The target is the cellobiose-specific IIA component of the PTS system from Bacillota.

Target sequence: MENEIFEIISHGGNARAYAFEAVKKAQEGNIKEAEELLVKAQEELDIAHNTQTKLIQAEINGENLQMNLLMVHAQDHLMTAISEKNLIEQIVNLCKKLEEKK

Starting minibinder sequence: SELEKIKAEAKEIRHIAEQMIANSERAIAALKNYAVEVAIRLDPEKAERIPTPEEEAQLKENREILPFFIEEHKDLLALFQEIRKILLRIEAL

Predicted structure:
């Protein structure tokens, strides 16, 4: 249980790191590299989401999961990481439009 | 013009980033206040009552993990502040 919670937090954190690097590359005009980093960010979010799905299924099956502050944090962390990646993707698209005008 | 459309879109995204900054600031303040409350409840000289064993275990767990929540929101705040700067630069083109 705690291992899965830490996996969600770790993979969500990796996604944030990839997304932040992506926006920096987009600012430099390196749009292809930025898009590749966004793919890596999404791969990390998919891993975290799959782990979250396993925990939800365990609760539905009546495994009496004890909700705690760490579990709430992991869920909040994942949802904010998803929102951040989507916002950053919009910014990368703006940078791409700017680069195409050159 | 296409540049003016890009600038307008950047401004809209910047307002969202500014809302996220405010949300992060509020979350940090709330979590810091809760961390103080947890410390008070675990201090036998300051607590209004003795926690049950179950309450004490939960309070101790919360004491251990709240710094991670606070640091997470500080990282988020810093990220949105950088995003805001990027959008301002685009708007200034």
């Amino acid at each position: 249980m705690e291992n899965e919670i830490f996996e969600i937090i770790s993979h969500g954190g990796n996604a944030r790191a990839y997304a932040f690097e992506a926006v920096k590359k987009a600012q430099e005009g390196n749009i292809k590299e930025a898009e590749e980093l966004l793919v890596k960010a999404q791969e990390e979010l998919d891993i975290a989401h799959n782990t979250q799905t396993k925990l939800i299924q365990a609760e539905i099956n009546g495994e009496n999961l004890q909700m705690n502050l760490l579990m709430v944090h992991a869920q909040d962390h994942l949802m904010t990481a998803i929102s951040e990646k989507n916002l950053i993707e919009q910014i990368v698209n703006l940078c791409k439009k700017l680069e195409e005008k050159k | 013009s296409e540049l003016e459309k890009i600038k307008a879109e950047a401004k809209e995204i910047r307002h969202i980033a500014e809302q996220m900054i405010a949300n992060s600031e509020r979350a940090i303040a709330a979590l810091k206040n809760y961390a103080v409350e947890v410390a008070i409840r675990l201090d036998p000289e300051k607590a209004e009552r003795i926690p049950t064993p179950e309450e004490e275990a939960q309070l101790k767990e919360n004491r251990e993990i709240l710094p991670f929540f606070i640091e997470e929101h500080k990282d988020l705040l810093a990220l949105f502040q950088e995003i805001r700067k990027i959008l301002l630069r685009i708007e200034a083109l």

All structures and changes in binding described here are computed predictions, not measurements.

Problem: What happens to binding when the binder carries Q58L and I86N?

Solution: It likely goes down. In the binder's second helix, I86 rests against target V23 and Q27, while Q58 has no lasting contact. A polar asparagine may suit that valine poorly, but the mutant cannot be placed reliably on the target, and neither mutation can be singled out. The starting sequence remains the working design.

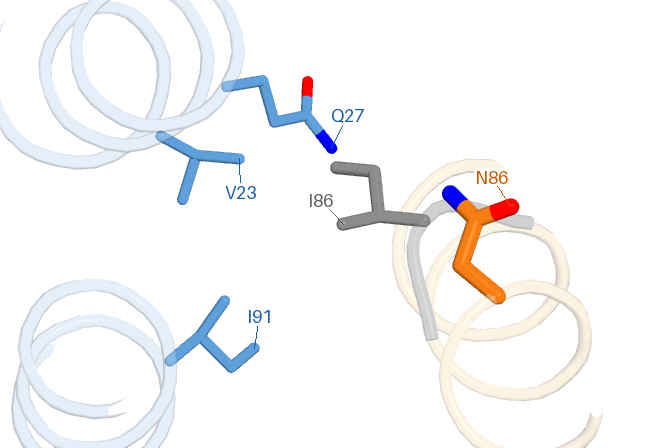
I86N near target V23, Q27 and I91, with the old side chain gray, the new one orange and target residues blue. Each close-up shows one of several predicted models, with close polar atoms joined by dashes; the description keeps to bonds found in a majority of the models.

Problem: If M20E and L76E are made, is the result a stronger or weaker binder?

Solution: Far stronger, by prediction. In the binder's first helix, M20 has no steady partner, whereas E20 hydrogen-bonds to target S83. In the second, L76 only grazes target R16 and E84, whereas E76 lies against target T80 and forms a salt bridge with R16. Together, these polar links plausibly outweigh repulsion from nearby target E84. Both mutations enter the working design.

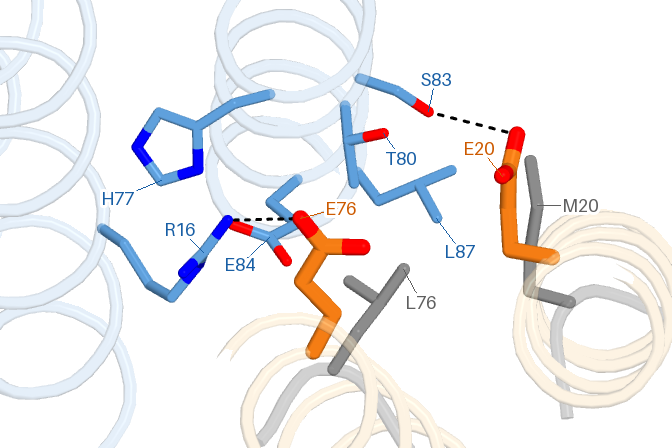
M20E and L76E with target R16, T80, S83 and E84.

Problem: Does E76P weaken or strengthen binding to the target?

Solution: It strengthens predicted binding. Proline gives up the salt bridge but still touches target R16 and T80, and it puts no negative charge beside target E84. That relief may explain the gain, as may new packing of binder F80 against target S83 and binder I83 against target E84. The mutation is kept.

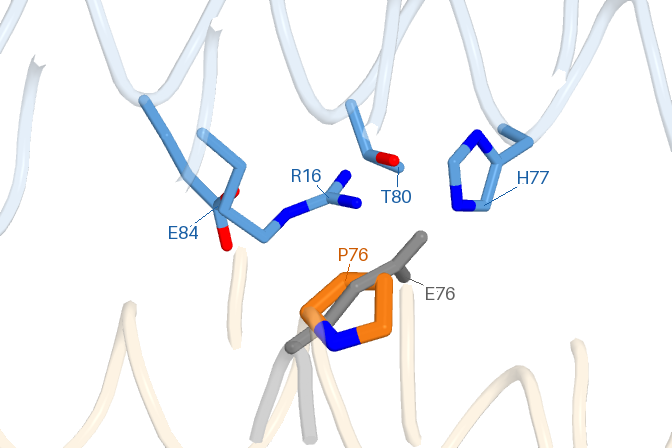
E76P with target R16, H77, T80 and E84.

Problem: Does the binder hold the target better with I13L?

Solution: No, it is expected to bind far worse. This first-helix position keeps target Q90 and L94 and adds target L87. However, binder E20 loses its hydrogen bond to target S83, and binder F80 leaves target T80 and S83. The differently branched side chain may shift how this particular design sits. I13 stays.

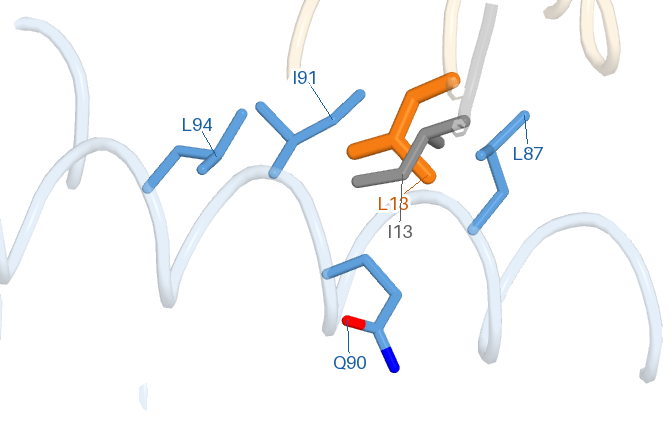
I13L with target L87, Q90, I91 and L94.

Problem: Does the combination of P76E and L79H leave binding intact?

Solution: Yes, and it is predicted to improve it. Binder H79 preserves the leucine's packing against target R16, F20 and E84, though not I88, and adds hydrogen bonds to R16 and E84. Binder E76 now hydrogen-bonds to target H77, despite the like charge of target D76 nearby, and binder D75 gains a salt bridge and a backbone hydrogen bond to target R16. This polar network probably accounts for the gain, and the working design takes both mutations.

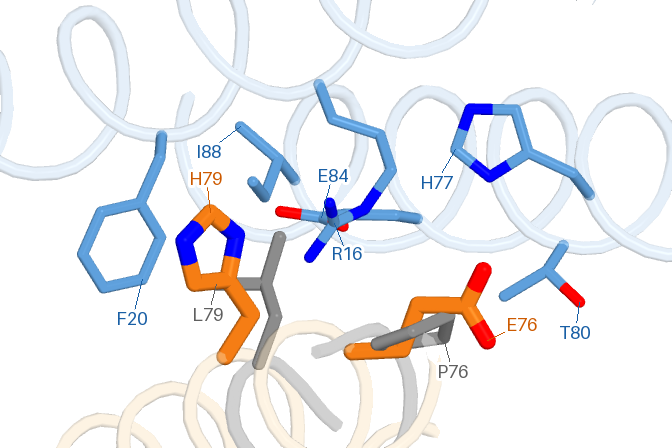
P76E and L79H with target R16, F20, H77 and E84.

Problem: Tighter or looser binding after F80M and I90Y?

Solution: Much looser, as modelled. Binder M80 retains target E84 and L87 but misses T80, which the phenylalanine reaches. Near the end of the same helix, Y90 adds target C95 to its contact with L98, while binder D75 loses both links to target R16. Losing a broad ring at one site or adding bulk at the other could be responsible. Neither is kept.

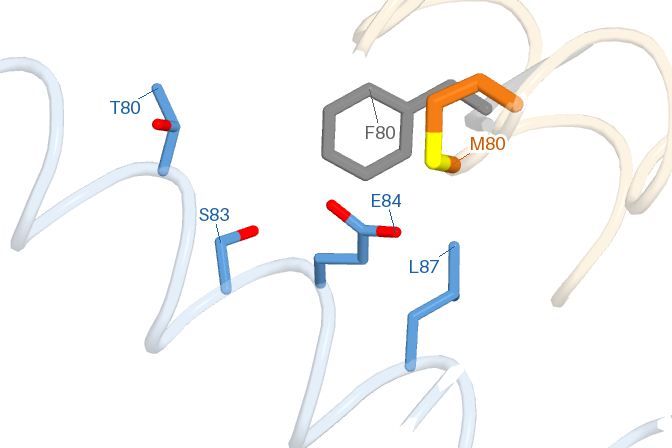
F80M with target T80, S83, E84 and L87.

Problem: What happens to binding with I13L, now that the working design carries E76 and H79?

Solution: It likely stays put. The leucine keeps target Q90 and trades target L94 for L87, and this time the bond from binder E20 to target S83 survives. The cost of a mutation apparently depends on the surrounding design. With nothing gained, I13 remains.

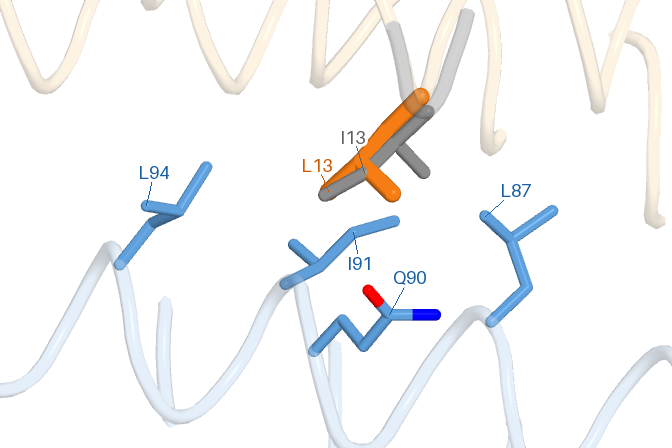
I13L beside target L87, Q90, I91 and L94.

Problem: If I13L is paired with I83N, would you call the mutant stronger or weaker?

Solution: Neither; predicted binding is comparable to before. Binder L13 again reaches target L87, and binder N83 touches target I88 and I91 just as the isoleucine does. The bond from binder E20 to target S83 disappears, and the contacts do not explain why this loss and a polar residue on a hydrophobic patch cost so little. The working design is unchanged.

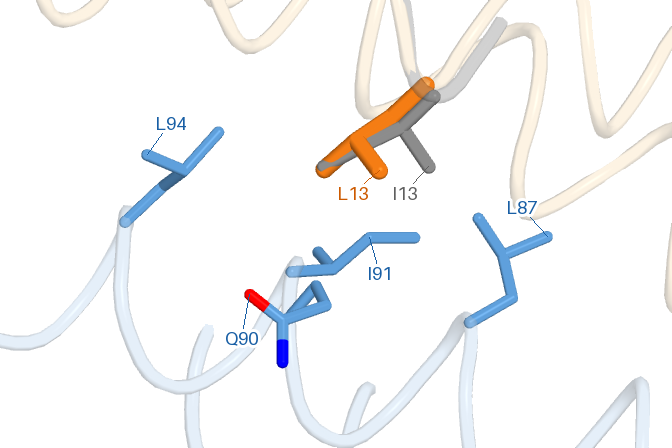
I13L among target L87, Q90, I91 and L94.

Problem: Does E9R weaken or strengthen binding?

Solution: Neither; computed binding is steady. Reversing this first-helix charge removes a salt bridge to target K97, but arginine hydrogen-bonds to target Q90 and still leans on target L94. One polar contact seems to replace the other. The binder keeps E9.

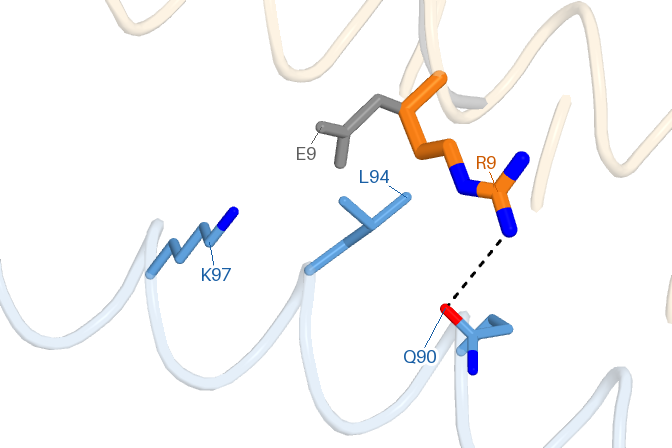
E9R with target Q90, L94 and K97.

Problem: Does the binder bind better with H79M and I86N?

Solution: No, the prediction is far worse. Methionine covers the same target residues as histidine but lacks its hydrogen bonds to target R16 and E84, and binder D75 also lets go of R16. Binder N86 hydrogen-bonds to target Q27 and touches I91, but leaves V23. Both the thinner polar network and the lost hydrophobic contact may matter. Both mutations are dropped.

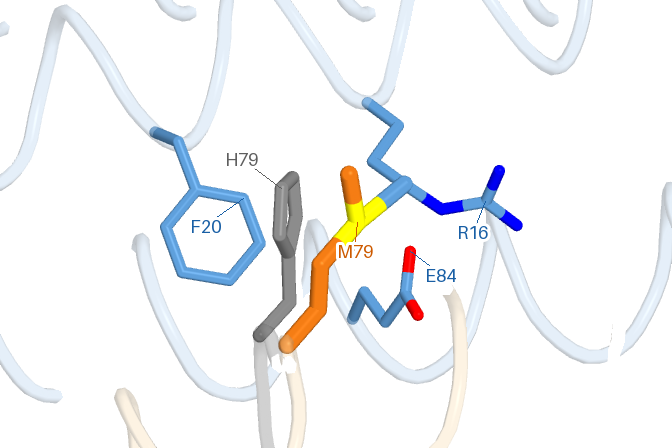
H79M with target R16, F20 and E84.

Problem: Do F69H and E72L leave binding intact?

Solution: Yes, predicted binding is essentially untouched. In the binder's second helix, H69 gives up the phenylalanine's contacts with target L69 and L70, keeps target H73 and hydrogen-bonds to target H77. Binder L72 loses the glutamate's bond to target H73 and settles against H77. The exchanges appear to cancel, and neither is adopted.

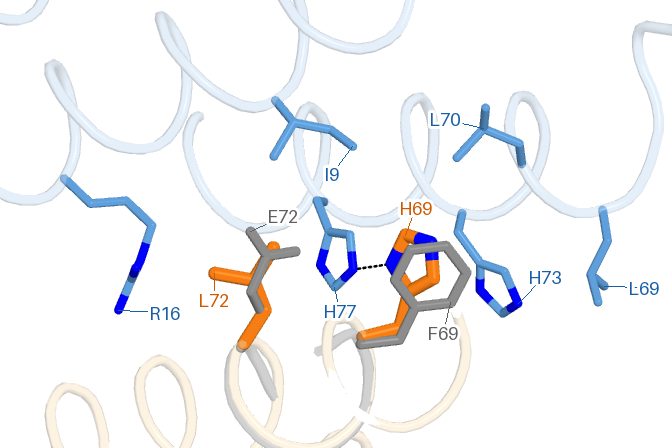
F69H and E72L with target L69, L70, H73 and H77.

Problem: Is binding tighter or looser after A27K?

Solution: Neither, really, in the prediction. Binder A27, in the first helix, has no steady contact, while lysine forms a salt bridge with target D76 and a hydrogen bond to target T80. The cost of immobilizing and desolvating a flexible lysine may offset these, and binder E76 also stops packing against target R16. A27 stays.

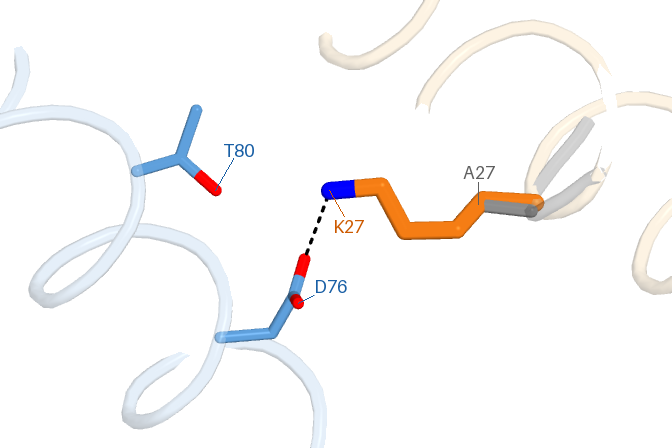
A27K with target D76 and T80.

Problem: What happens to binding in the mutant with A17Q and R89V?

Solution: It likely falls sharply. Binder position 17 only brushes target L87 with either side chain, and V89 loses the arginine's glancing contact with target Q27. Those changes explain little, but elsewhere binder E20 parts from target S83 and binder D75 from target R16, suggesting an indirect shift of the helices. The mutant is set aside.

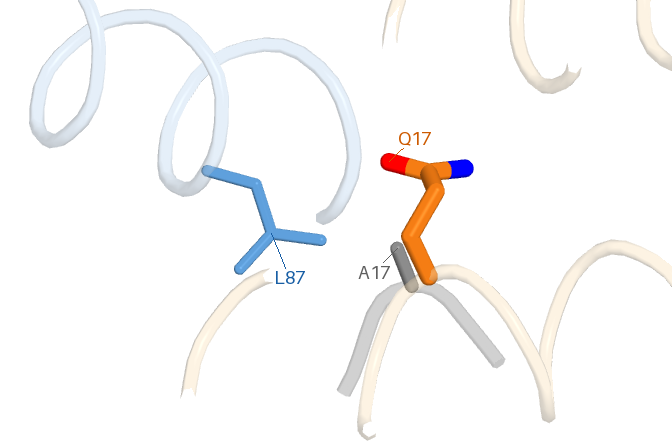
A17Q with target L87.

Problem: Would F69Q give a stronger or weaker binder?

Solution: Neither; expected affinity is comparable. Glutamine loses target L70 but still lies against target L69 and H73, and it hydrogen-bonds to the backbone of L69. An aromatic ring seems dispensable here, though the working design retains F69.

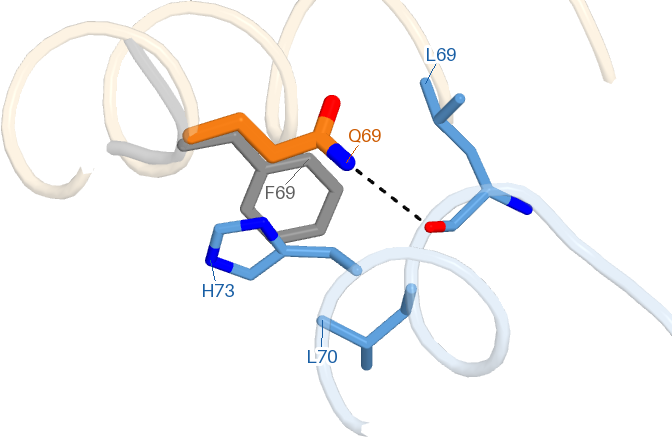
F69Q with target L69, L70 and H73.

Problem: Do I6P and E20L weaken or strengthen binding?

Solution: They greatly weaken modelled binding. Binder I6 spans target L94, K97 and L98, whereas proline reaches only L98 and may distort the first helix. Binder L20 cannot hydrogen-bond to target S83 and merely skims target L87. Either change could be costly, and neither is carried forward.

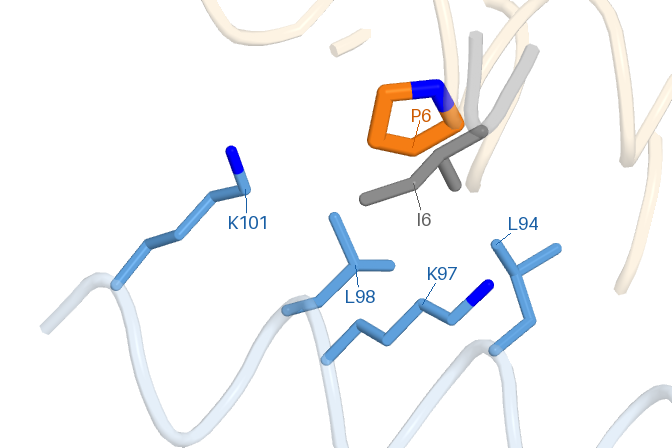
I6P with target L94, K97, L98 and K101.

Problem: Is the target bound better with I13L and E76R?

Solution: No, binding is predicted to be worse. Binder L13 adds target L87 and I91, but binder R76 keeps only target T80, losing the glutamate's contact with R16 and its bond to H77. The bond from binder E20 to target S83 also goes. Since I13L alone is neutral in this design, arginine is the likelier cause, perhaps through repulsion from target R16. The working design stands.

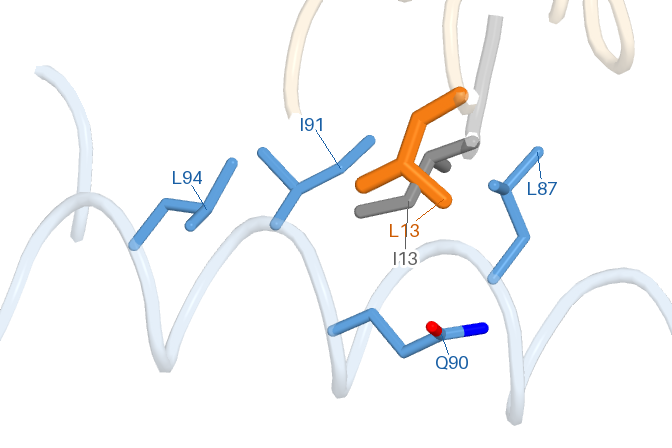
I13L alongside target L87, Q90, I91 and L94.

The best design overall carries M20E, L76E and L79H, and is predicted to bind far better than the start: SELEKIKAEAKEIRHIAEQEIANSERAIAALKNYAVEVAIRLDPEKAERIPTPEEEAQLKENREILPFFIEEHKDELAHFQEIRKILLRIEAL

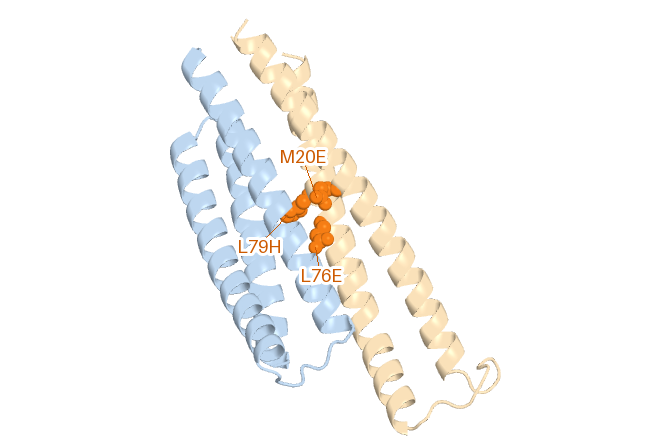
The whole final complex, with the target pale blue, the binder pale orange and side chains that differ from the start as orange spheres.

The predictions favor a binder with a polar center flanked by hydrophobic packing. At the center, they favor glutamate at binder position 20, bonding to target S83, and histidine at 79, bridging target R16 and E84 with support from binder D75. Glutamate at binder 76 suits this arrangement, although proline does better when 79 is leucine. The three final mutations each arrive as part of a pair, so their individual shares are uncertain.

Around that center, the favored design keeps binder F80 against target T80, E84 and L87, binder I86 against target V23, and binder I6, I13 and I90 along the target's L94 and L98 patch. Binder positions 9, 27, 69, 72 and 83 tolerate the replacements tried, and extra polar contacts there bring no predicted gain.

The predictions argue against arginine at binder 76 and, depending on the background, leucine at 13. On the less direct evidence of paired mutations, they also disfavor proline at 6, nonpolar residues at 20 or 79, loss of the ring at 80, asparagine at 86, and added bulk at 17 or 90.